# Interface substitutions in a minibinder against a retroviral RNase H domain

A helix-borne phenylalanine marked the binding site, lying beside a short strand and surrounded by polar and charged side chains. It belonged to the target, the RNase H type-1 domain of the human endogenous retrovirus group K member 18 Pol protein.

Target sequence: LENALTVFTDGSSNGKVAYTGPKERVIKTPYQSAQRAELVAVITVLQDFDQPINIISDSAYVVQATRDVETALIKYSMDDQLNQLFNLLQQTVRKRNFPFYITHIRAHTNLPGPLTKANEQADLLVSSAFI

Starting 94-residue minibinder: QVIEISDVQILPTPLRHVPEAREIFRRASDRSNEAQKEPDLYRQRERLEAVGEDAAAEVRARFGDAQAERLRRKFRETFGLEPEAFEALLARAQ

The two are predicted to dock like this:
């Protein structure tokens, strides 16, 4: 989205998540999976910003799920916590009053300067939170 | 047993950009989410079949037989409602 805020997400297998952009946040979660932490990071950004946003995530699965979830059929797994996270994603997307765009970027790639710096900042925040 | 994030399947629906179809699918998604909380797999299957048939009927009324059958087939594949798929689900639950 043109003229929209751009936010980068990062999740850690140690249960901490972060996003960076013009604002930054680090959150501790009970989840010990980097993929689940990334899902929580995306949900958190969608909840924290009542404005048009662009979300950059290094999880292709989370990106595609977030794009589709509003009207998608959700087939649950055996893990109720994970099922609840996707329900929350769906409700979060449905409740938004402003558009969003989400796209995938591979972590630690050689990207143009501002995008590379913001992604590196999110990764650093998650890493430093374990000190 | 390790549960990966992709073990939850997010399956896009046809016509998702059409406002009236979006409402049909939002309702079908909500009902299927509730049906999947049913602990008895036979009752769960029965509830999911009803959701799929109701959604297909709504799609048929507004968008014709072809789209309704496409939705019905996708719904039944997604939730393992055909006899062979259901038997496989029962076996894994043991």
């Amino acid at each position: 989205l043109e003229n929209a805020l751009t936010v980068f997400t990062d999740g850690s297998s140690n249960g901490k998540v972060a996003y960076t952009g013009p604002k930054e946040r680090v959150i501790k979660t009970p989840y010990q999976s980097a993929q689940r932490a990334e899902l929580v990071a995306v949900i958190t950004v969608l909840q924290d910003f009542d404005q048009p946003i662009n979300i950059i995530s290094d999880s292709a699965y989370v990106v595609q799920a977030t794009r589709d979830v509003e009207t998608a059929l959700i087939k649950y797994s055996m893990d109720d916590q994970l099922n609840q996270l996707f329900n929350l994603l769906q409700q979060t997307v449905r409740k938004r009053n402003f558009p969003f765009y989400i796209t995938h970027i591979r972590a630690h790639t050689n990207l143009p300067g501002p995008l590379t710096k913001a992604n590196e900042q999110a990764d650093l925040l998650v890493s430093s939170a374990f000190i | 047993q390790v549960i990966e994030i992709s073990d939850v399947q997010i399956l896009p629906t046809p016509l998702r950009h059409v406002p009236e179809a979006r409402e049909i699918f939002r309702r079908a998604s909500d009902r299927s989410n509730e049906a999947q909380k049913e602990p008895d797999l036979y009752r769960q299957r029965e509830r999911l079949e009803a959701v799929g048939e109701d959604a297909a009927a709504e799609v048929r009324a507004r968008f014709g037989d072809a789209q309704a059958e496409r939705l019905r087939r996708k719904f039944r594949e997604t939730f393992g409602l055909e006899p062979e798929a259901f038997e496989a689900l029962l076996a894994r639950a043991q």

All structures and binding changes described here were predicted by a computational model, and none was observed experimentally. Each variant was compared with the template, the best design up to that point, beginning with the starting minibinder. Substitutions always refer to the binder.

## 1. R16D and A35V

Binder loop residue Arg16 only grazed target Thr71, and Ala35, in the binder's first helix, had no lasting contact. Substituting both decreased predicted affinity slightly. Neither new residue engaged the target, yet the binder shifted and its Ile5 left target Gln35 and Leu39. The local contacts did not explain this movement.

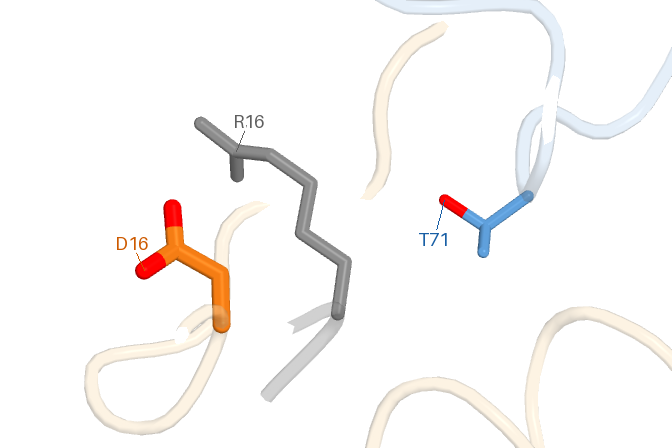
R16D beside target Thr71, with the old side chain gray, the new one orange and target residues blue. Dashes in these pictures mark polar contacts in a single prediction; the description keeps to bonds found in a majority of the models.

## 2. I3T and E4N

In the binder's first strand, Ile3 made a backbone hydrogen bond to target Arg36 and lay against Asp79, while binder Glu4 brushed target Gln35 and Leu82. Predicted affinity decreased. Thr3 kept the packing but lost the hydrogen bond, which may have contributed, although the two substitutions could not be separated.

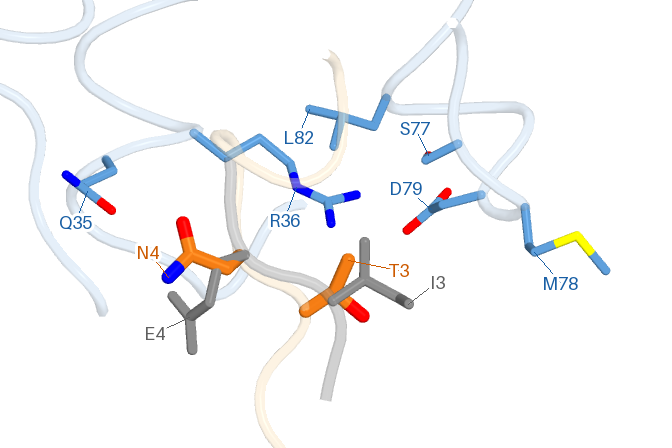
I3T and E4N with target Gln35, Arg36, Asp79 and Leu82.

## 3. S6E

Ser6, in the loop between the binder's strands, rested against target Tyr61. Glutamate increased predicted affinity slightly, and this variant became the template. Glu6 formed a salt bridge with target Arg36, hydrogen-bonded to Ser33 and touched Leu82. The longer, acidic side chain probably helped by reaching polar partners that serine could not.

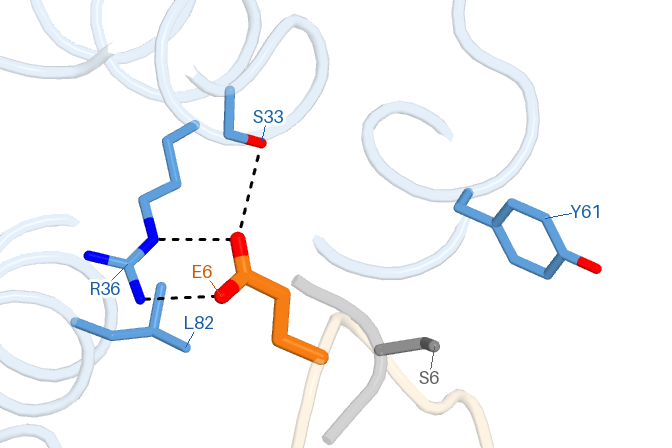
S6E with target Ser33, Arg36, Tyr61 and Leu82.

## 4. R22Q, A28F and F75Y

Binder Arg22, in the first helix, paired with target Glu70 and lay against Thr71. Target Leu73 was grazed by binder Ala28 and contacted by Phe75 of the third helix. Predicted affinity decreased sharply, and the binder could not be placed reliably. Loss of the charge pair or crowding near Leu73 was plausible, but neither was isolated.

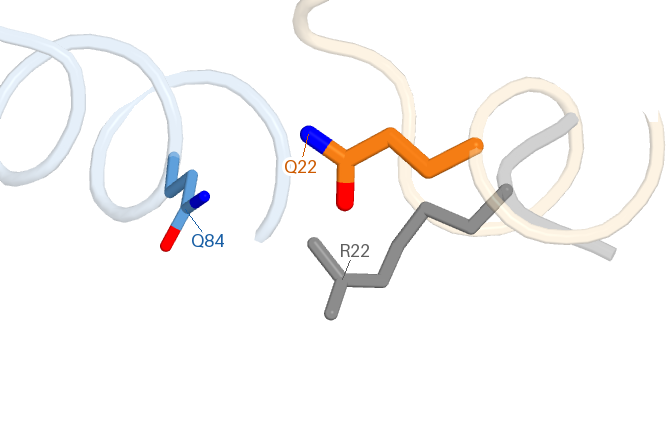
R22Q with target Gln84, the template superimposed on the variant.

## 5. I3T, R22K and T78F

Binder Ile3 now sat against target Gln64 and Ala65, binder Arg22 engaged target Glu70 and Thr71, and Thr78, in the binder's third helix, skimmed target Lys75. Predicted affinity was essentially unchanged. Thr3 preserved the packing and Lys22 the salt bridge, while Phe78 covered target Leu73, Ile74 and Lys75. Contacts lost in the binder's loops may have offset that added surface.

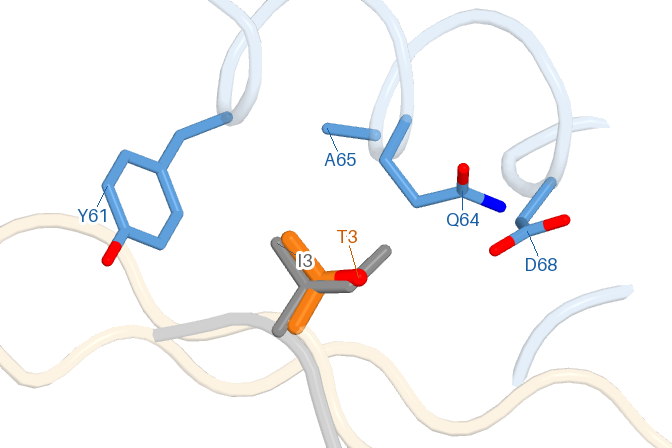
I3T with target Tyr61, Gln64, Ala65 and Asp68.

## 6. Q36M

Gln36, in the binder's first helix, hydrogen-bonded to the backbone of target Ile74 and Tyr76 and packed against the tyrosine. This single substitution caused a large decrease in predicted affinity and left no dependable model of the complex. Methionine resembles glutamine in size but lacks its amide, suggesting that those hydrogen bonds anchored the helix.

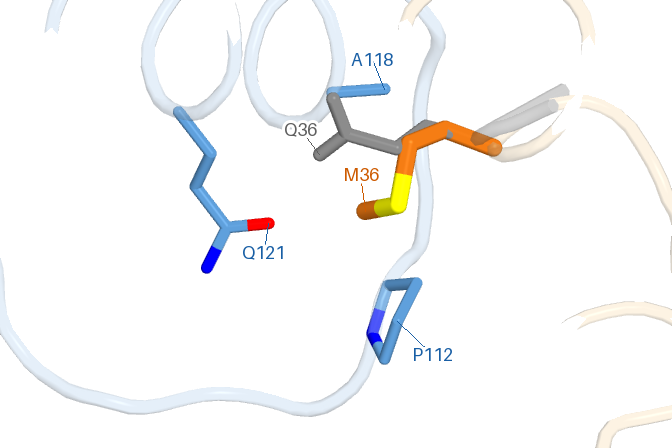
Q36M with target Pro112, Ala118 and Gln121, the template superimposed.

## 7. I3T and T78F

These substitutions recurred without R22K, replacing the isoleucine against target Gln64 and Ala65 and the threonine near target Lys75. No appreciable change in predicted affinity followed. Phe78 again covered the target strand, but Thr3 moved to target Arg36 and Asp79, and binder Glu6 lost its bonds to target Ser33 and Arg36. Gains and losses apparently balanced.

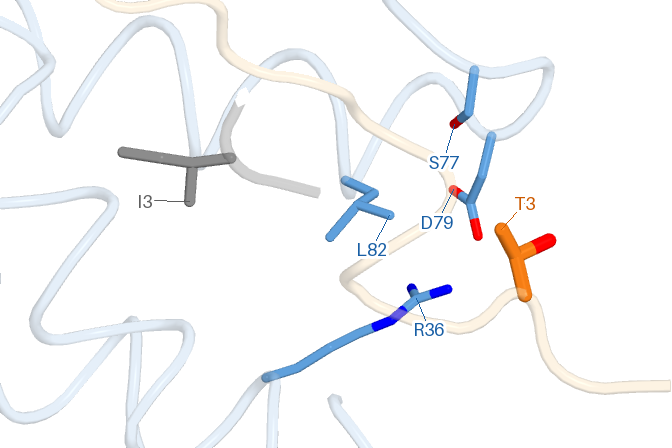
I3T with target Arg36, Ser77, Asp79 and Leu82, the template superimposed.

## 8. I5H, D7Y and N33M

Binder Ile5 nestled among target Gln35, Tyr61 and Phe86, binder Asp7 touched target Ser77, and binder Asn33 hydrogen-bonded to target Tyr76 and Gln90. Predicted affinity decreased greatly, and the new contacts were too uncertain to interpret. Either polar histidine in a largely hydrophobic patch or removal of the asparagine amide could have been costly, as could the bulky tyrosine.

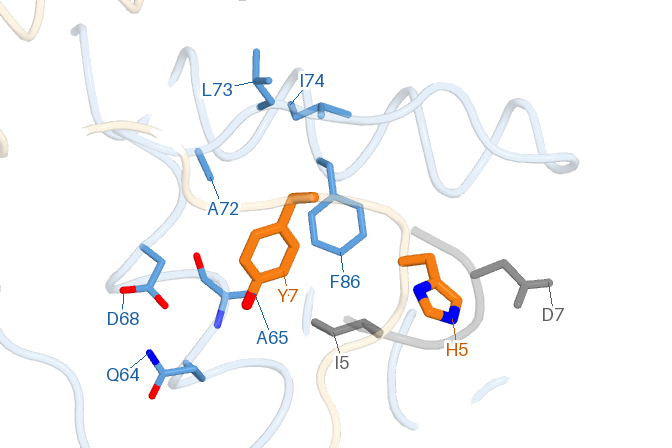
D7Y and I5H with target Ala65, Asp68, Ile74 and Phe86, the template superimposed.

## 9. I10M

From the binder's second strand, Ile10 reached target Ala65, Ile74 and Phe86. With methionine there, predicted affinity decreased. Met10 lay against target Asp68 instead, the binder shifted, and its Ile5 also lost target Phe86. A compact, beta-branched side chain probably suited this strand position better than a long, flexible one.

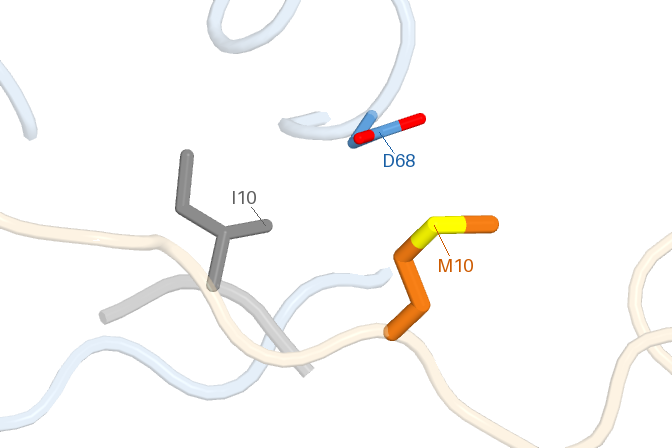
I10M with target Asp68, the template superimposed.

## 10. R16D

In this template, binder Arg16 formed a salt bridge with target Asp68. Reversing its charge decreased predicted affinity. Asp16 found no stable partner. Besides removing the bridge, the substitution placed an acid near an acidic stretch of the target, and the likely repulsion would also fit variant 1.

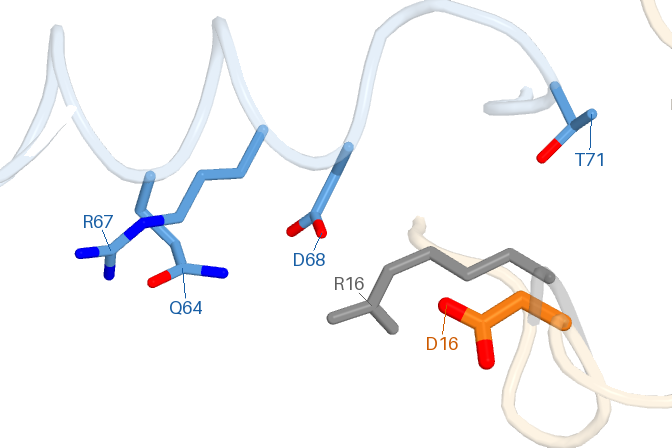
R16D with target Gln64, Arg67, Asp68 and Thr71.

## 11. V8H, N33Q and T78L

Binder Val8 packed against target Ser77, Leu82 and Phe86, binder Asn33 bonded to target Tyr76 and Gln90, and binder Thr78 scarcely reached target Lys75. The decrease in predicted affinity was large, with no trustworthy binding orientation. Histidine may have fitted the hydrophobic patch poorly, or the longer glutamine may have misplaced its amide, but individual effects remained unresolved.

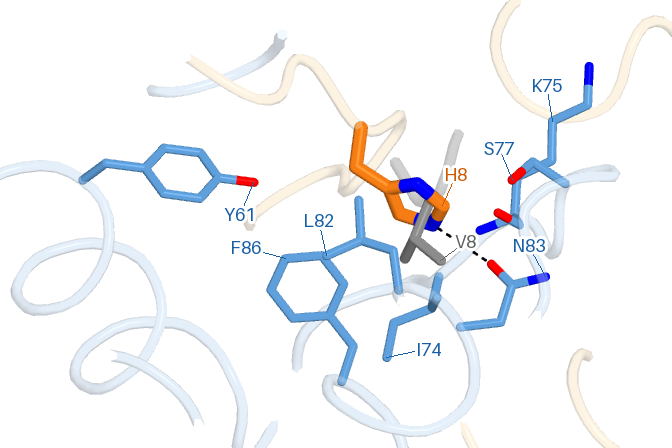
V8H with target Tyr61, Ser77, Leu82 and Phe86, the template superimposed.

## 12. Q9N

Gln9, in the binder's second strand, paired backbone to backbone with target Lys75. Predicted affinity decreased when it was shortened. Asn9 paired with target Leu73 instead, and the binder moved. Asparagine favors strand conformations less than glutamine does, which may have unsettled the original register.

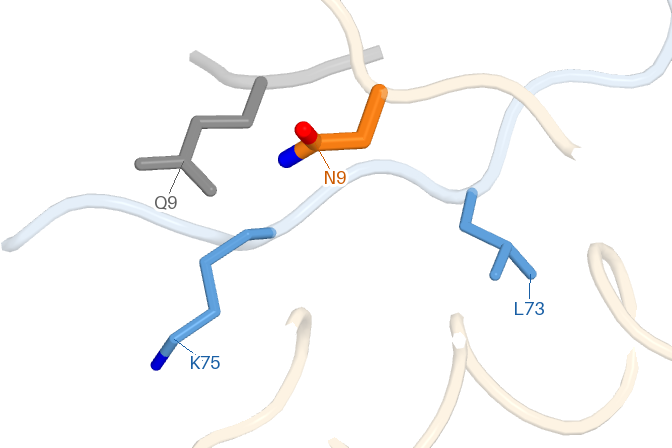
Q9N with target Leu73 and Lys75, the template superimposed.

## 13. F25L and F75H

Binder Phe25 made glancing contact with target Thr71, and binder Phe75 leaned on target Leu73. Predicted affinity stayed about level. Leu25 settled against the threonine, whereas His75 largely withdrew from the leucine. Neither phenylalanine appeared indispensable, although opposing effects could have cancelled.

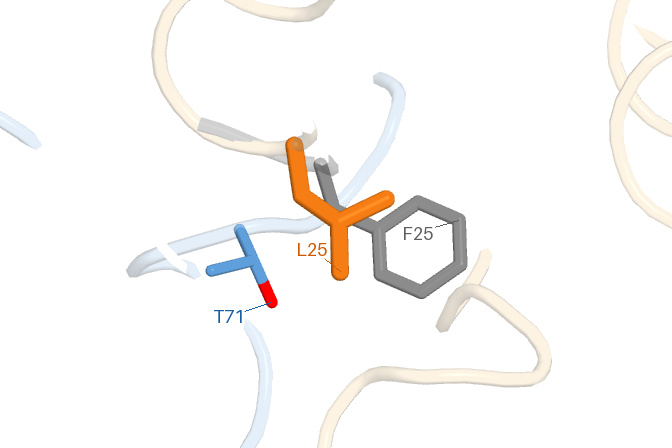
F25L with target Thr71.

## 14. V8Q and Q9Y

Binder Val8 faced target Ser77, Leu82 and Phe86, while its neighbor Gln9 paired with the backbone of target Lys75. Predicted affinity probably decreased. Gln8 lost steady contact, and Tyr9 took over the valine's partners while keeping the backbone bond. That exchange suggested a patch better suited to nonpolar surface than to an amide.

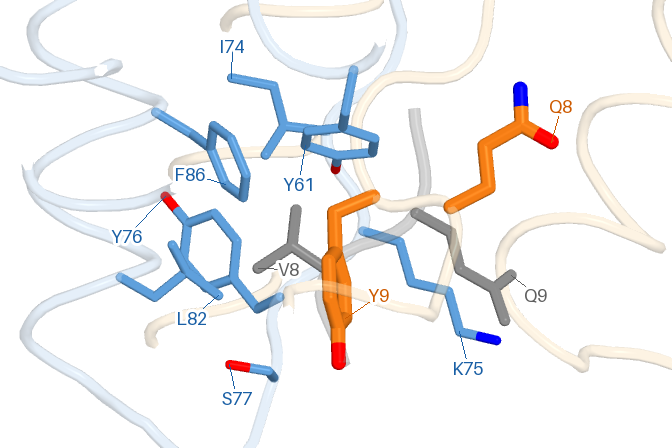
V8Q and Q9Y with target Lys75, Ser77, Leu82 and Phe86.

## 15. I3T, D7G and T78F

Binder loop residue Asp7, which touched target Ser77, was replaced together with binder Ile3 (against target Gln64 and Ala65) and Thr78 (near target Lys75). Predicted affinity increased, and all three substitutions joined S6E in the template. Thr3 met target Tyr61, Phe78 spanned target Leu73 to Lys75, and Gly7 made little contact. Because the other two had been neutral in variant 7, D7G evidently made the difference in this background. Glycine may have eased the turn between the strands or removed an unfavorable charge.

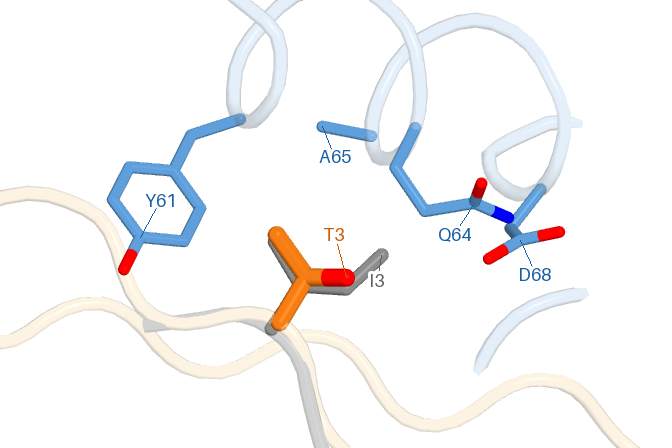
I3T with target Tyr61, Gln64, Ala65 and Asp68.

## 16. R16A

In the updated template, binder Arg16 only brushed target Asp68 and Thr71. Trimming it left predicted affinity much the same, and Ala16 stayed in light contact with the threonine. With the salt bridge already absent, there was presumably little to lose, and alanine, unlike aspartate, added no negative charge.

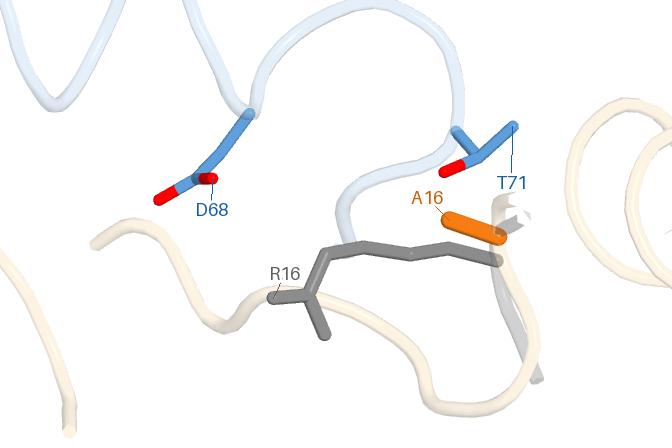
R16A with target Asp68 and Thr71.

## 17. I10V and T13L

Binder Ile10 contacted target Ala65 and Phe86, and Thr13, in the following binder loop, hydrogen-bonded to target Thr71. The pair produced an increase in predicted affinity and was carried into the template. Val10 retained target Phe86, while Leu13 packed against target Leu73. Added hydrophobic contact with beta-branching preserved was a plausible explanation, though neither substitution was tested alone.

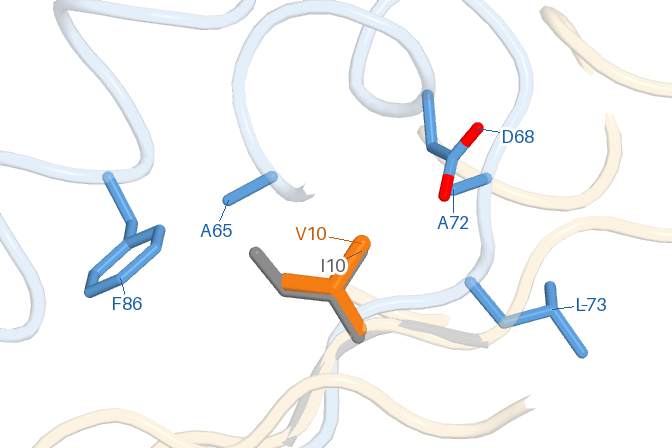
I10V with target Ala65, Asp68, Leu73 and Phe86.

## 18. P12N, R22S and Q36W

Binder Pro12 rested on target Asp68, binder Arg22 paired with target Glu70, and binder Gln36 bonded to the backbone of target Ile74 and Tyr76. Predicted affinity decreased steeply. Asn12 gained a hydrogen bond to the aspartate, but Ser22 lost the salt bridge, and Trp36 lay against target Lys75 and Tyr76 without the glutamine's bonds. Packing apparently could not replace these polar links, consistent with variant 6, although each substitution's share was unknown.

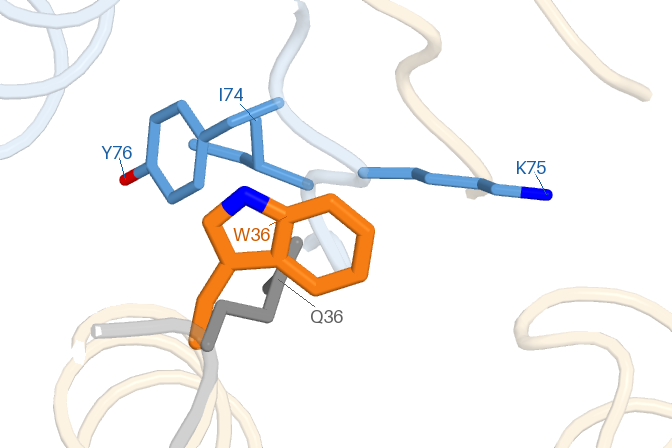
Q36W with target Ile74, Lys75 and Tyr76.

## 19. L13W

Binder Leu13 lay against target Leu73. Tryptophan made little difference to predicted affinity, so leucine was kept. Trp13 retained that contact and hydrogen-bonded to the backbone of target Thr71, but binder Arg22 lost its packing on that threonine. The larger ring seemed to trade one interaction for another.

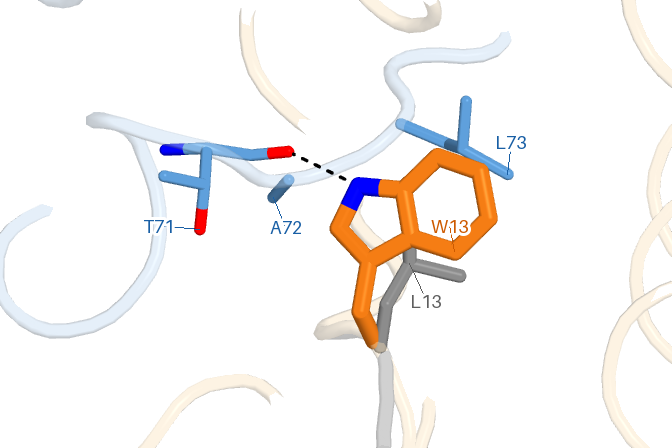
L13W with target Thr71, Ala72 and Leu73.

## The final design and the preferences of the site

Variant 17 ranked best overall, carrying I3T, S6E, D7G, I10V, T13L and T78F. Its predicted affinity was far higher than that of the starting design, and its interface was modelled with confidence.

Final sequence: QVTEIEGVQVLPLPLRHVPEAREIFRRASDRSNEAQKEPDLYRQRERLEAVGEDAAAEVRARFGDAQAERLRRKFREFFGLEPEAFEALLARAQ

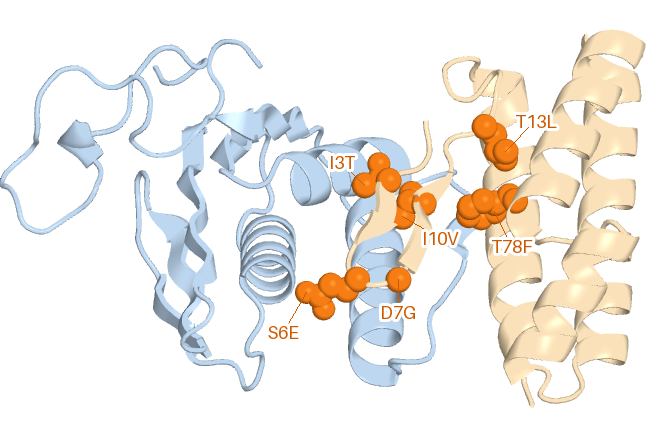
The final complex, with the target pale blue, the binder pale orange and side chains differing from the start as orange spheres.

The predictions favored aliphatic side chains around target Phe86, supplied by binder Ile5, Val8 and Val10, with binder Gln9 and Leu11 paired to the backbone of target Lys75 and Leu73. In the binder's connecting loop, they favored glutamate at position 6, facing target Arg36, and glycine at 7. Binder Leu13, Phe75, Phe78 and Phe79 covered target Leu73, although positions 13, 75 and 78 tolerated alternatives.

The binder's first helix supplied the polar side of the modelled interface. The clearest preference was for the Gln36 amide against the target backbone. Binder Asn33, bonded to target Tyr76 and Gln90, and a basic residue at position 22, opposite target Glu70, also appeared worth keeping, though that evidence came from combined substitutions. The predictions disfavored methionine at binder positions 10 and 36, asparagine at 9, aspartate at 16 and, less certainly, polar side chains at 5 and 8.